Reading a nanobody interface on a Chryseobacterium glyoxalase

The surface covered by this binder, a 116-residue nanobody, consists of helices and adjoining loops on a glyoxalase from Chryseobacterium. It presents a patch of nonpolar side chains with charged and polar ones around it. Every structure and outcome described here comes from a model, and none has been checked by experiment.

Target sequence: MLNKTDLRENLSIPASDDTGPIEVFQNQILRPVLKLQNEIFLMLFQDYAGSKIPDFNSLTTDKKINFIEQSLRKDHALRNIFIGMTIGMFTADEMKTYIPDKNVFNKRIITMLTERLKSQMKLM

Starting nanobody: QVQLQESGGGLVQPGGSLRLSCAASGDISRLNAMGWYRQSPGKQRELVATIFVHSPTGHVYSVKGRFTISRENAKNAWYLQMNSLKPEDTGVYYCHAFLRGSGDSWGQGTQVTVSS

The predicted pose of the binder on its target:
Amino acid sequence: MLNKTDLRENLSIPASDDTGPIEVFQNQILRPVLKLQNEIFLMLFQDYAGSKIPDFNSLTTDKKINFIEQSLRKDHALRNIFIGMTIGMFTADEMKTYIPDKNVFNKRIITMLTERLKSQMKLM
Amino acid sequence: QVQLQESGGGLVQPGGSLRLSCAASGDISRLNAMGWYRQSPGKQRELVATIFVHSPTGHVYSVKGRFTISRENAKNAWYLQMNSLKPEDTGVYYCHAFLRGSGDSWGQGTQVTVSS
């Protein structure tokens, strides 16, 4: 039987980065899920950015960074789509960890996605 | 607020075992995770093991595979089973409660000394 976790790459993350339980969940669960979904996050964000700024790809690096940060901070519809794409790949057990503290985990997901998009903006 | 009380530390020979206990009291309704940390002499405090309290699997983390965190639901108690102890495991071990909404609480610590 295929499991959702079978889709994920094993990441070698230094133990020193696991400073607490939220960081453990981030490194063991969120990072592999975000990597698995990376291509479709990029495609969807490129479509979103193009609809808001017709010449997004010709913006300076600083302007692209600012747009990414502002969009994920302020556009709740975009945030909810990306959060849904992330948590939809959770197992039932992972969802039980997420639900009682979803505001904390949602903030972590958005922060990680924002950094992931910023690090890959040359692909946009 | 959550109060934490550790016990079970002590002196043990290399290769030996200890079981640390952490009892939680007070307002535990917001408890989301429990962790064990250690601080070795001259080093920063580091996470040793953690467990999420709402997940059936607990999403358990253990630094060395020799340490097992477990829970006793009826007593609001968590345990750190430490097997095959080595001198580098010497340090003060702290129980830590993570509360929903980024709150936390620390125990006072219990000394573990692994020495011939």

Residues are numbered sequentially along each chain, without an antibody numbering scheme. Swaps always belong to the binder, whose three variable loops are CDR1, CDR2 and CDR3. Each candidate is compared with the working design, the best one so far.

Candidate 1. What does P56D, in CDR2, do to the starting design? Result: Predicted affinity falls sharply. The binder's Pro56 rests against the target's Asp93, and with aspartate in its place the model finds no reliable way to dock the nanobody. A likely reason is repulsion, since the swap puts one negative charge beside another.

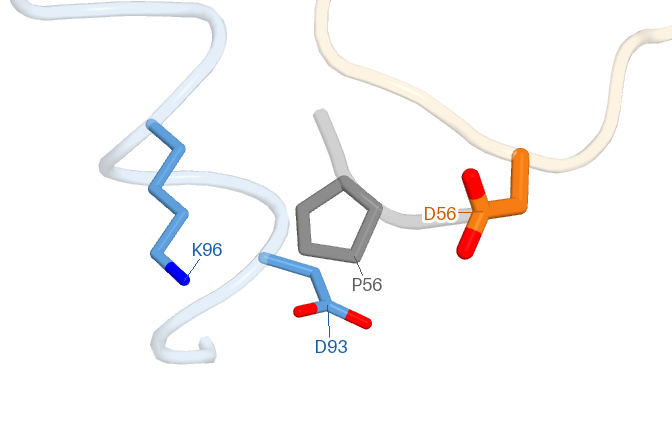
P56D laid onto the earlier pose near the target's Asp93 and Lys96, with the old side chain gray, the new one orange and target residues blue. These views use one predicted model apiece and draw its polar contacts as dashes; the text counts only contacts that most of the models share.

Candidate 2. How does S55T, one position earlier in CDR2, fare? Result: The swap is predicted to be harmful. The binder's Ser55 only grazes the target's Asp93, yet the threonine version has no dependable binding mode. Threonine keeps the hydroxyl and adds a methyl branch next to the backbone, which may disturb the loop, but so faint a contact does not explain the loss.

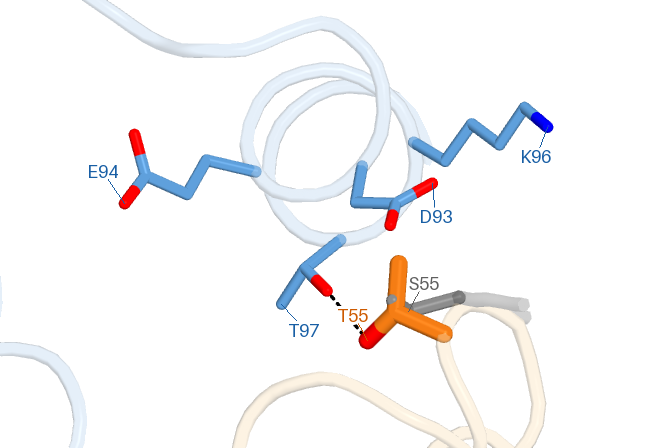
S55T with the target's Asp93, Glu94, Lys96 and Thr97.

Candidate 3. What follows from P56A/F98W, which alters both CDR2 and CDR3? Result: Predicted affinity rises, and this becomes the working design. The binder's Ala56 gives up proline's steady contact with the target's Asp93. Where the binder's Phe98 lay against the target's Pro21, Trp98 also reaches Ile22, Asp101 and Phe105. In the framework, the binder's Tyr61 picks up the target's Ala15. The broader ring plausibly covers more nonpolar surface, although this candidate cannot divide the credit between its swaps.

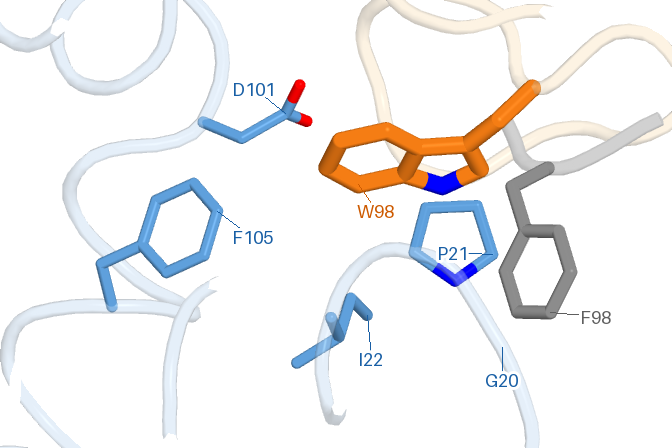
F98W among the target's Gly20, Pro21, Ile22, Asp101 and Phe105.

Candidate 4. What is the effect of N32R/G101T, in CDR1 and CDR3? Result: The predicted effect is negative. The binder's Asn32 had hydrogen-bonded to the target's Asp101 and Thr97 backbone; Arg32 instead forms a salt bridge with Asp101 and touches Pro21. The binder's Thr101 loses the backbone hydrogen bond that glycine made to that same aspartate. The nanobody shifts, gaining a further salt bridge through its Arg100 but breaking the bond from its Tyr37 to the target's Thr19 backbone. The new charge pairs apparently fail to repay the disruption, and either swap could be responsible.

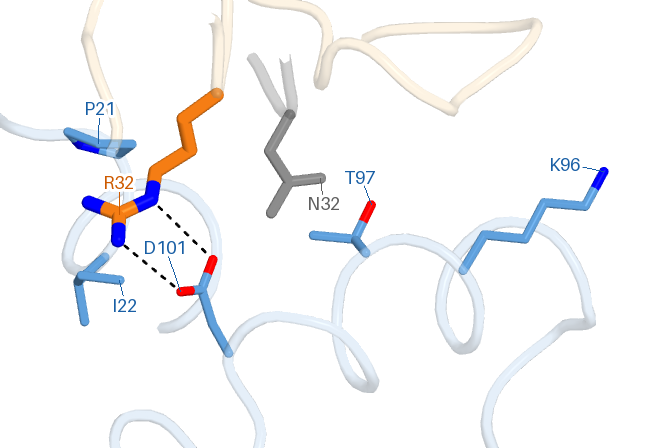
N32R with the target's Pro21, Ile22, Lys96, Thr97 and Asp101.

Candidate 5. How does the design respond to H59Y, in CDR2? Result: Predicted affinity drops steeply. The binder's His59 lies against the target's Val24 and Gln28, and with tyrosine the model can no longer place the nanobody with confidence. Both side chains are aromatic, but tyrosine is longer and has different hydrogen-bonding geometry, so it may not fit against this helix.

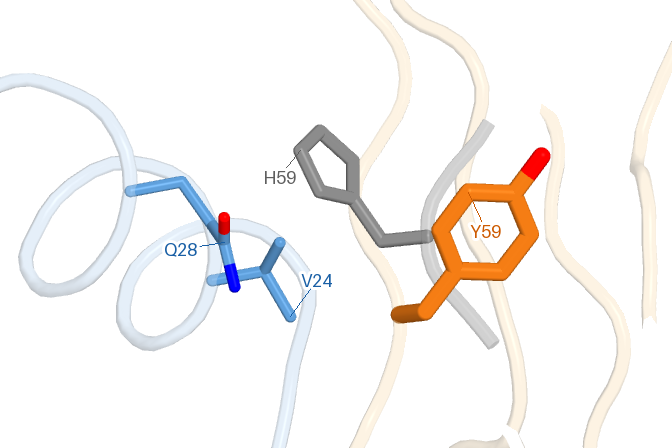
H59Y beside the target's Val24 and Gln28.

Candidate 6. What happens with F52R, also in CDR2? Result: The swap is computed to be strongly unfavorable. The binder's Phe52 nestles among the target's Pro21, Val24, Phe25 and Thr97, whereas the arginine version yields no trustworthy complex. This mostly nonpolar site suits a flat hydrophobic ring. Arginine probably both removes that fit and brings a charge that is costly to bury.

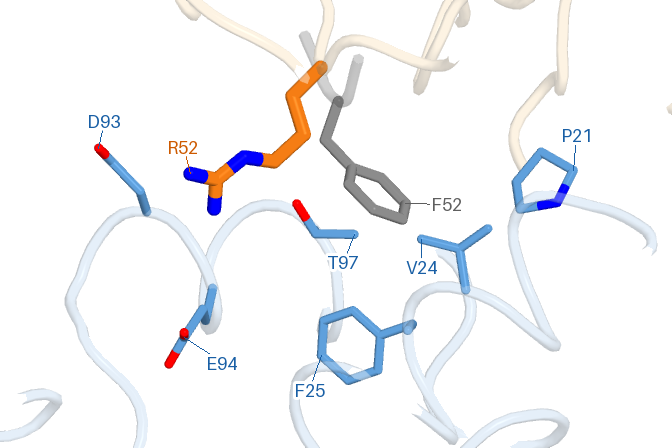
F52R laid onto the earlier pose, with the target's Pro21, Val24, Phe25, Asp93, Glu94 and Thr97.

Candidate 7. Where does R100G, in CDR3, leave the design? Result: It is predicted to be helpful and is carried forward. The binder's Arg100 leaned on the target's Pro100, while Gly100 merely brushes Asp101. The binder's Ser102 also loses a backbone hydrogen bond to that aspartate. Contacts therefore do not account for the gain. One possibility is that glycine, which tolerates unusual backbone angles, lets CDR3 settle with less strain.

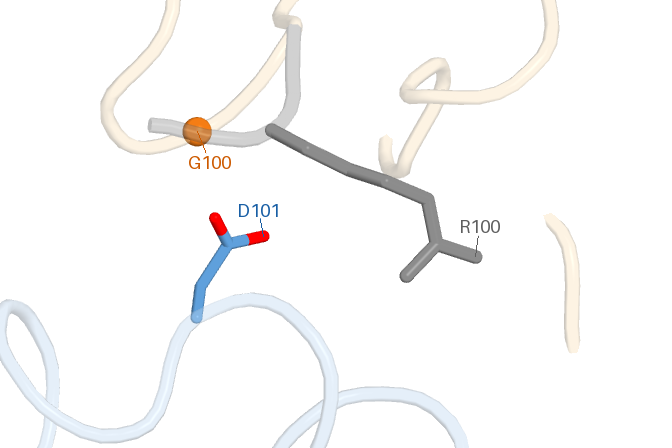
R100G near the target's Asp101, with the old binder laid onto the new pose.

Candidate 8. What comes of D104E, farther along CDR3? Result: The predicted effect is positive, so Glu104 joins the working design. The swap keeps the negative charge and lengthens the side chain by one carbon. Neither version makes lasting contact with the target, and the binder's His59 and Trp98 lose their contacts with the target's Val24 and Ile22, respectively. The interface offers no clear explanation, though an indirect effect on loop shape is possible.

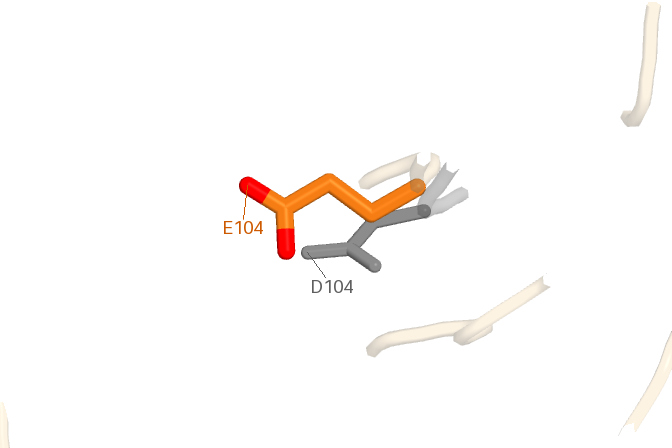
D104E, with no target residue close enough to be drawn.

Candidate 9. How does I28T, in CDR1, compare? Result: Predicted affinity is essentially unchanged, and the working design keeps isoleucine. Neither side chain engages the target consistently. Elsewhere, the binder's His59 regains the target's Val24, while its Trp98 loses the target's Val104. Position 28 seems to accept a polar or a nonpolar residue because it lies outside the interface.

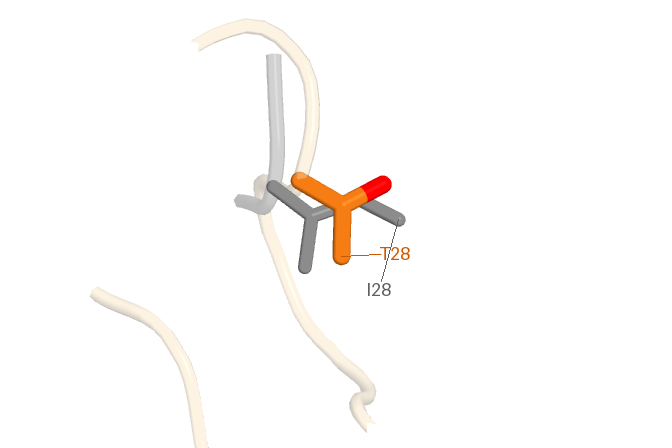
I28T, with no target residue near enough to show.

Candidate 10. What does W98F, restoring the original CDR3 residue, do now? Result: Predicted affinity falls a long way. In the working design, the binder's Trp98 spans the target's Pro21, Val104 and Phe105. Phe98 keeps Pro21 but trades the other two for Ile22 and Asp101. The binder's Arg30 also loses its salt bridge to the target's Asp101 and its hydrogen bond to the Pro100 backbone. This single swap isolates the value of tryptophan in the present design, and suggests that its reach helps hold CDR1 in place too.

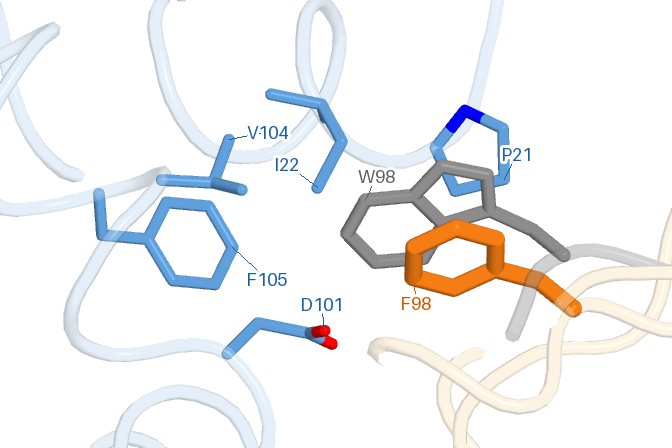
W98F among the target's Pro21, Ile22, Asp101, Val104 and Phe105.

Candidate 11. What about W98E/G100F, both in CDR3? Result: The pair is predicted to be very harmful. The binder's Trp98 had covered the target's Pro21, Val104 and Phe105, with its Gly100 just skimming Asp101 and Val104; afterward, no convincing docked structure emerges. Glutamate is a poor match for a nonpolar patch beside an aspartate, and phenylalanine adds bulk where glycine had none. Either could cause the loss.

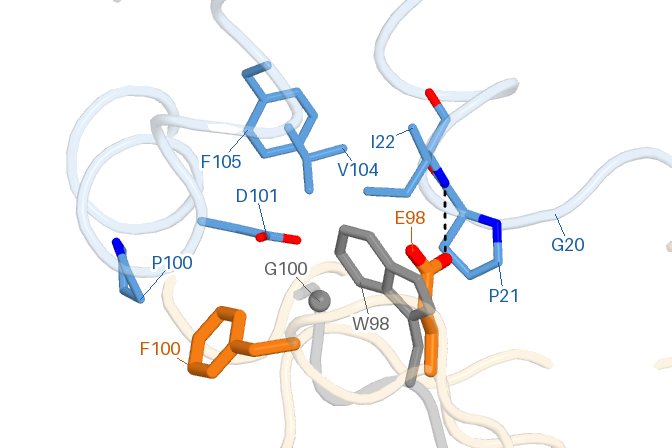
W98E/G100F with the target's Gly20, Pro21, Ile22, Pro100, Asp101, Val104 and Phe105.

Candidate 12. How does L99V, in CDR3, turn out? Result: The predicted effect is strongly negative. The binder's Leu99 has only a glancing contact with the target's Asp101, and Val99 has no steady one. The larger changes are nearby. The binder's Trp98 leaves the target's Val104 for Ile22 and a hydrogen bond to Asp101, and its Arg30 lets go of the target's Pro100 and Asp101. Valine branches close to the backbone, so it may reshape the loop that presents the tryptophan.

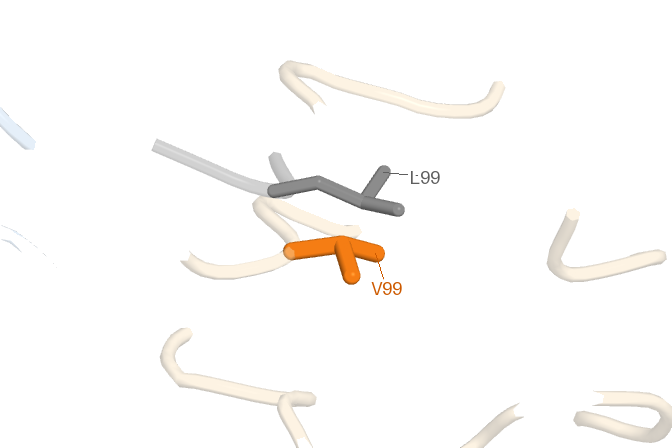
L99V, with no target residue within drawing range.

Candidate 13. What is the outcome of W98L, in CDR3? Result: The swap is computed to be unfavorable. The binder's Leu98 touches the target's Pro21 and Ile22 but misses Val104 and Phe105, and the binder's Arg30 again loses both its bonds. Some contacts appear: the binder's Asn32 meets the target's Thr97 and Pro100, and its Gly101 bonds backbone to backbone with that proline. These may explain why leucine costs less than phenylalanine did. Being hydrophobic seems insufficient here without tryptophan's span.

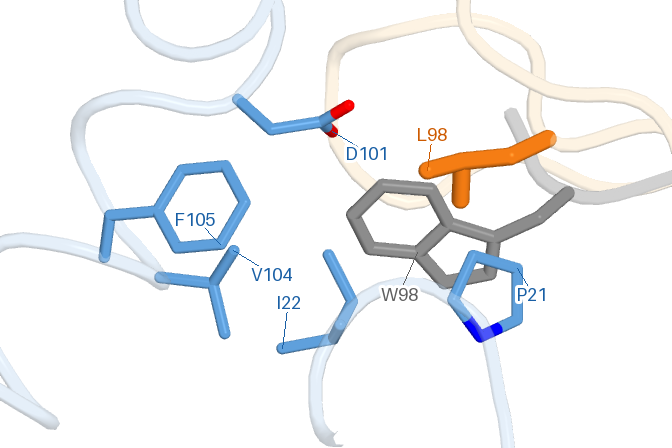
W98L with the target's Pro21, Ile22, Asp101, Val104 and Phe105.

Candidate 14. What does N32Y/L99F, in CDR1 and CDR3, produce? Result: Predicted affinity declines severely. Beforehand, the binder's Asn32 hydrogen-bonds to the target's Thr97 backbone and Asp101, and its Leu99 scarcely reaches that aspartate. With the two aromatic rings, the placement of the nanobody becomes uncertain. Tyrosine is unlikely to reproduce the short-range bonds of a compact amide, but this candidate does not separate the two swaps.

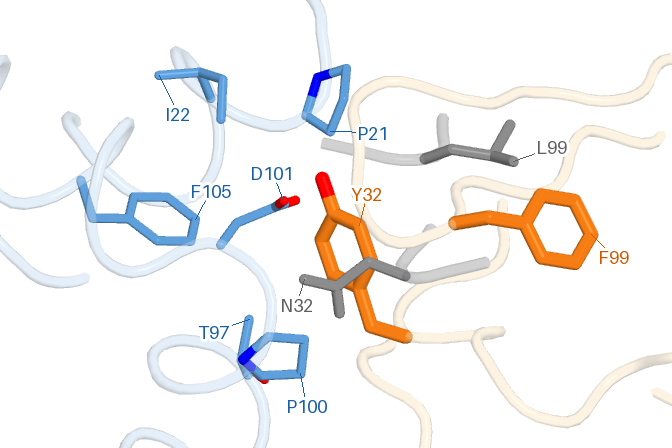
N32Y/L99F with the target's Pro21, Ile22, Thr97, Pro100, Asp101 and Phe105.

Candidate 15. How does R30L/S55F, in CDR1 and CDR2, perform? Result: The combination is predicted to be harmful. The binder's Leu30 cannot make arginine's bonds to the target's Asp101 and Pro100 backbone, and its Trp98 slips from the target's Val104 toward Ile22. Meanwhile the binder's Phe55 settles against the target's Ile29, Asp93 and Glu94, where serine only grazed Asp93 and Thr97. Lost polar bonds may outweigh the added packing, though neither swap is tested alone. Since a ring can dock here, size alone is unlikely to explain the earlier S55T result.

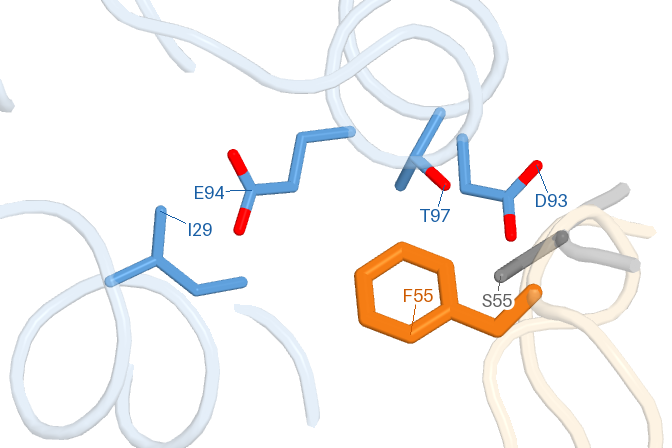
S55F beside the target's Ile29, Asp93, Glu94 and Thr97.

Candidate 16. What results from A33F/H54E, again in CDR1 and CDR2? Result: The pair is computed to be highly unfavorable. The binder's Ala33 sits against the target's Pro21 and its His54 against Lys96, but the altered nanobody has no well-defined docking position. Phenylalanine may overfill a space that suits a methyl group. Glutamate could in principle pair with the lysine, yet it also brings negative charge toward the target's Asp93. The blame cannot be assigned to one swap.

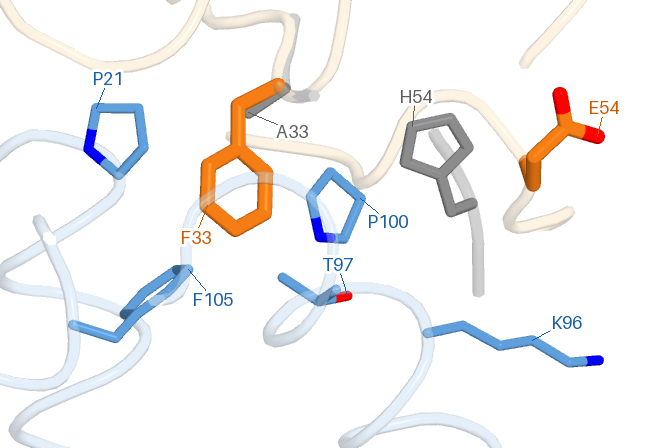
A33F/H54E laid onto the earlier pose, with the target's Pro21, Lys96, Thr97, Pro100 and Phe105.

Candidate 17. What does T50P, at the start of CDR2, do? Result: Predicted affinity falls. The binder's residue 50 touches the target's Val24 either way, and its Trp98 gains the target's Ile22. However, the hydrogen bond from the binder's Tyr37 to the target's Thr19 backbone disappears. Proline lacks a backbone NH and fits poorly in beta strands, so it may distort the sheet that supports Tyr37.

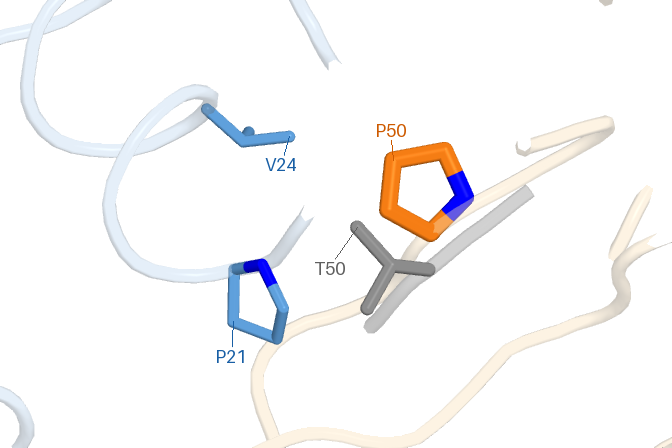
T50P near the target's Pro21 and Val24.

Candidate 18. How does A56T, in CDR2, measure up? Result: The predicted effect is neutral, and alanine stays. The binder's Ala56 hardly meets the target's Asp93. Thr56 hydrogen-bonds to it through both backbone and side chain, and also bonds to and rests against the target's Lys96. The binder's Thr57 gains contact with Asp93 as well. These bonds may simply replace bonds to water, which would explain why a richer network brings no clear predicted gain.

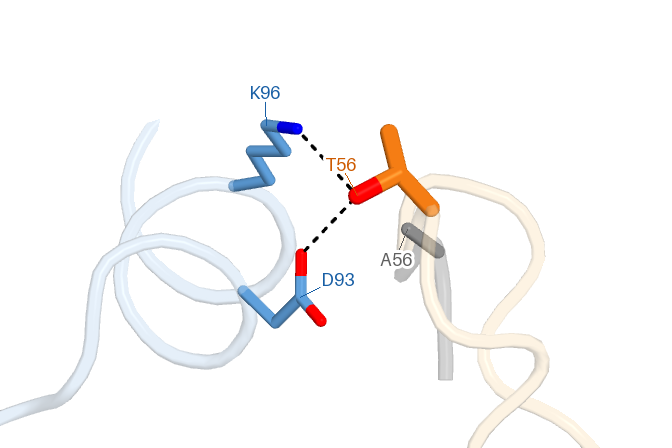
A56T with the target's Asp93 and Lys96.

Candidate 19. What happens with L99Y, in CDR3? Result: The swap is predicted to be harmless but no improvement, so leucine is retained. Both side chains make only marginal contact with the target's Asp101. Tolerance of tyrosine fits the idea that valine's drawback is its branching next to the backbone, which leucine and tyrosine lack. It also points toward N32Y as the likelier problem in candidate 14, without proving it.

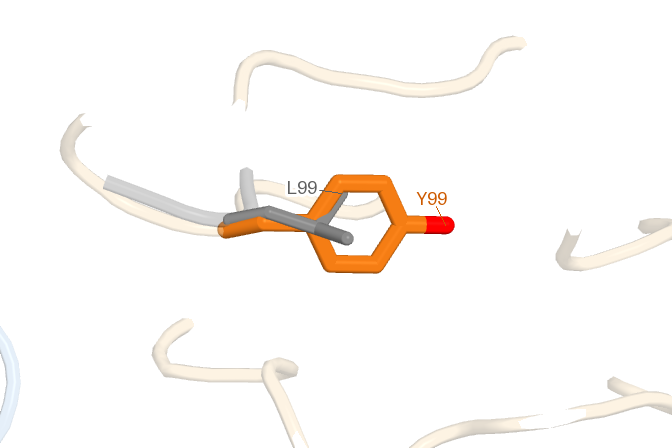
L99Y, with no target residue close enough to appear.

The best design overall is candidate 8, which carries P56A/F98W/R100G/D104E and is predicted to bind far better than the starting nanobody. Its interface is modelled with confidence.

Final nanobody: QVQLQESGGGLVQPGGSLRLSCAASGDISRLNAMGWYRQSPGKQRELVATIFVHSATGHVYSVKGRFTISRENAKNAWYLQMNSLKPEDTGVYYCHAWLGGSGESWGQGTQVTVSS

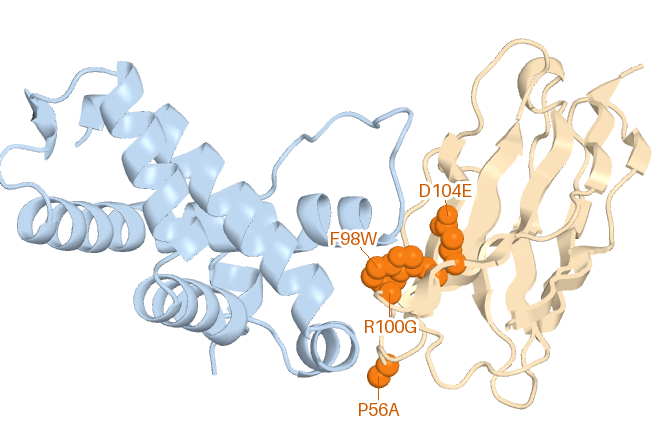
The final complex, with the target pale blue, the binder pale orange and the side chains that differ from the start as orange spheres.

For this target, the predictions favor close nonpolar packing around its Pro21. The binder's Trp98 links that proline to the target's Val104 and Phe105, and both smaller hydrophobic replacements lower predicted affinity. The binder's Phe52 supplies a second ring against the target's Pro21, Val24, Phe25 and Thr97. Around these, the binder's Ala33 and His96 touch the target's Pro21, and its Thr50 and Tyr61 touch Val24.

At the rim, the predictions favor keeping well-placed polar groups. The target's Asp101 takes a salt bridge from the binder's Arg30 and hydrogen bonds from its Asn32 and Gly101 backbone, while the binder's Tyr37 bonds to the target's Thr19 backbone. The evidence for Arg30, Asn32, Ala33 and Gly101 is less direct, since each was changed only in a pair. In the binder's CDR2, the models prefer serine to threonine at 55 and histidine to tyrosine at 59, and accept a small uncharged residue at 56. In its CDR3, they favor glycine at 100 and glutamate at 104 for reasons the contacts leave open.

The predictions argue against putting charge into the nonpolar patch, an acid beside the target's Asp93, proline at binder position 50 or valine at 99. They also give little reason to add contacts for their own sake, especially when those displace the tryptophan or the existing bonds to the target's Asp101.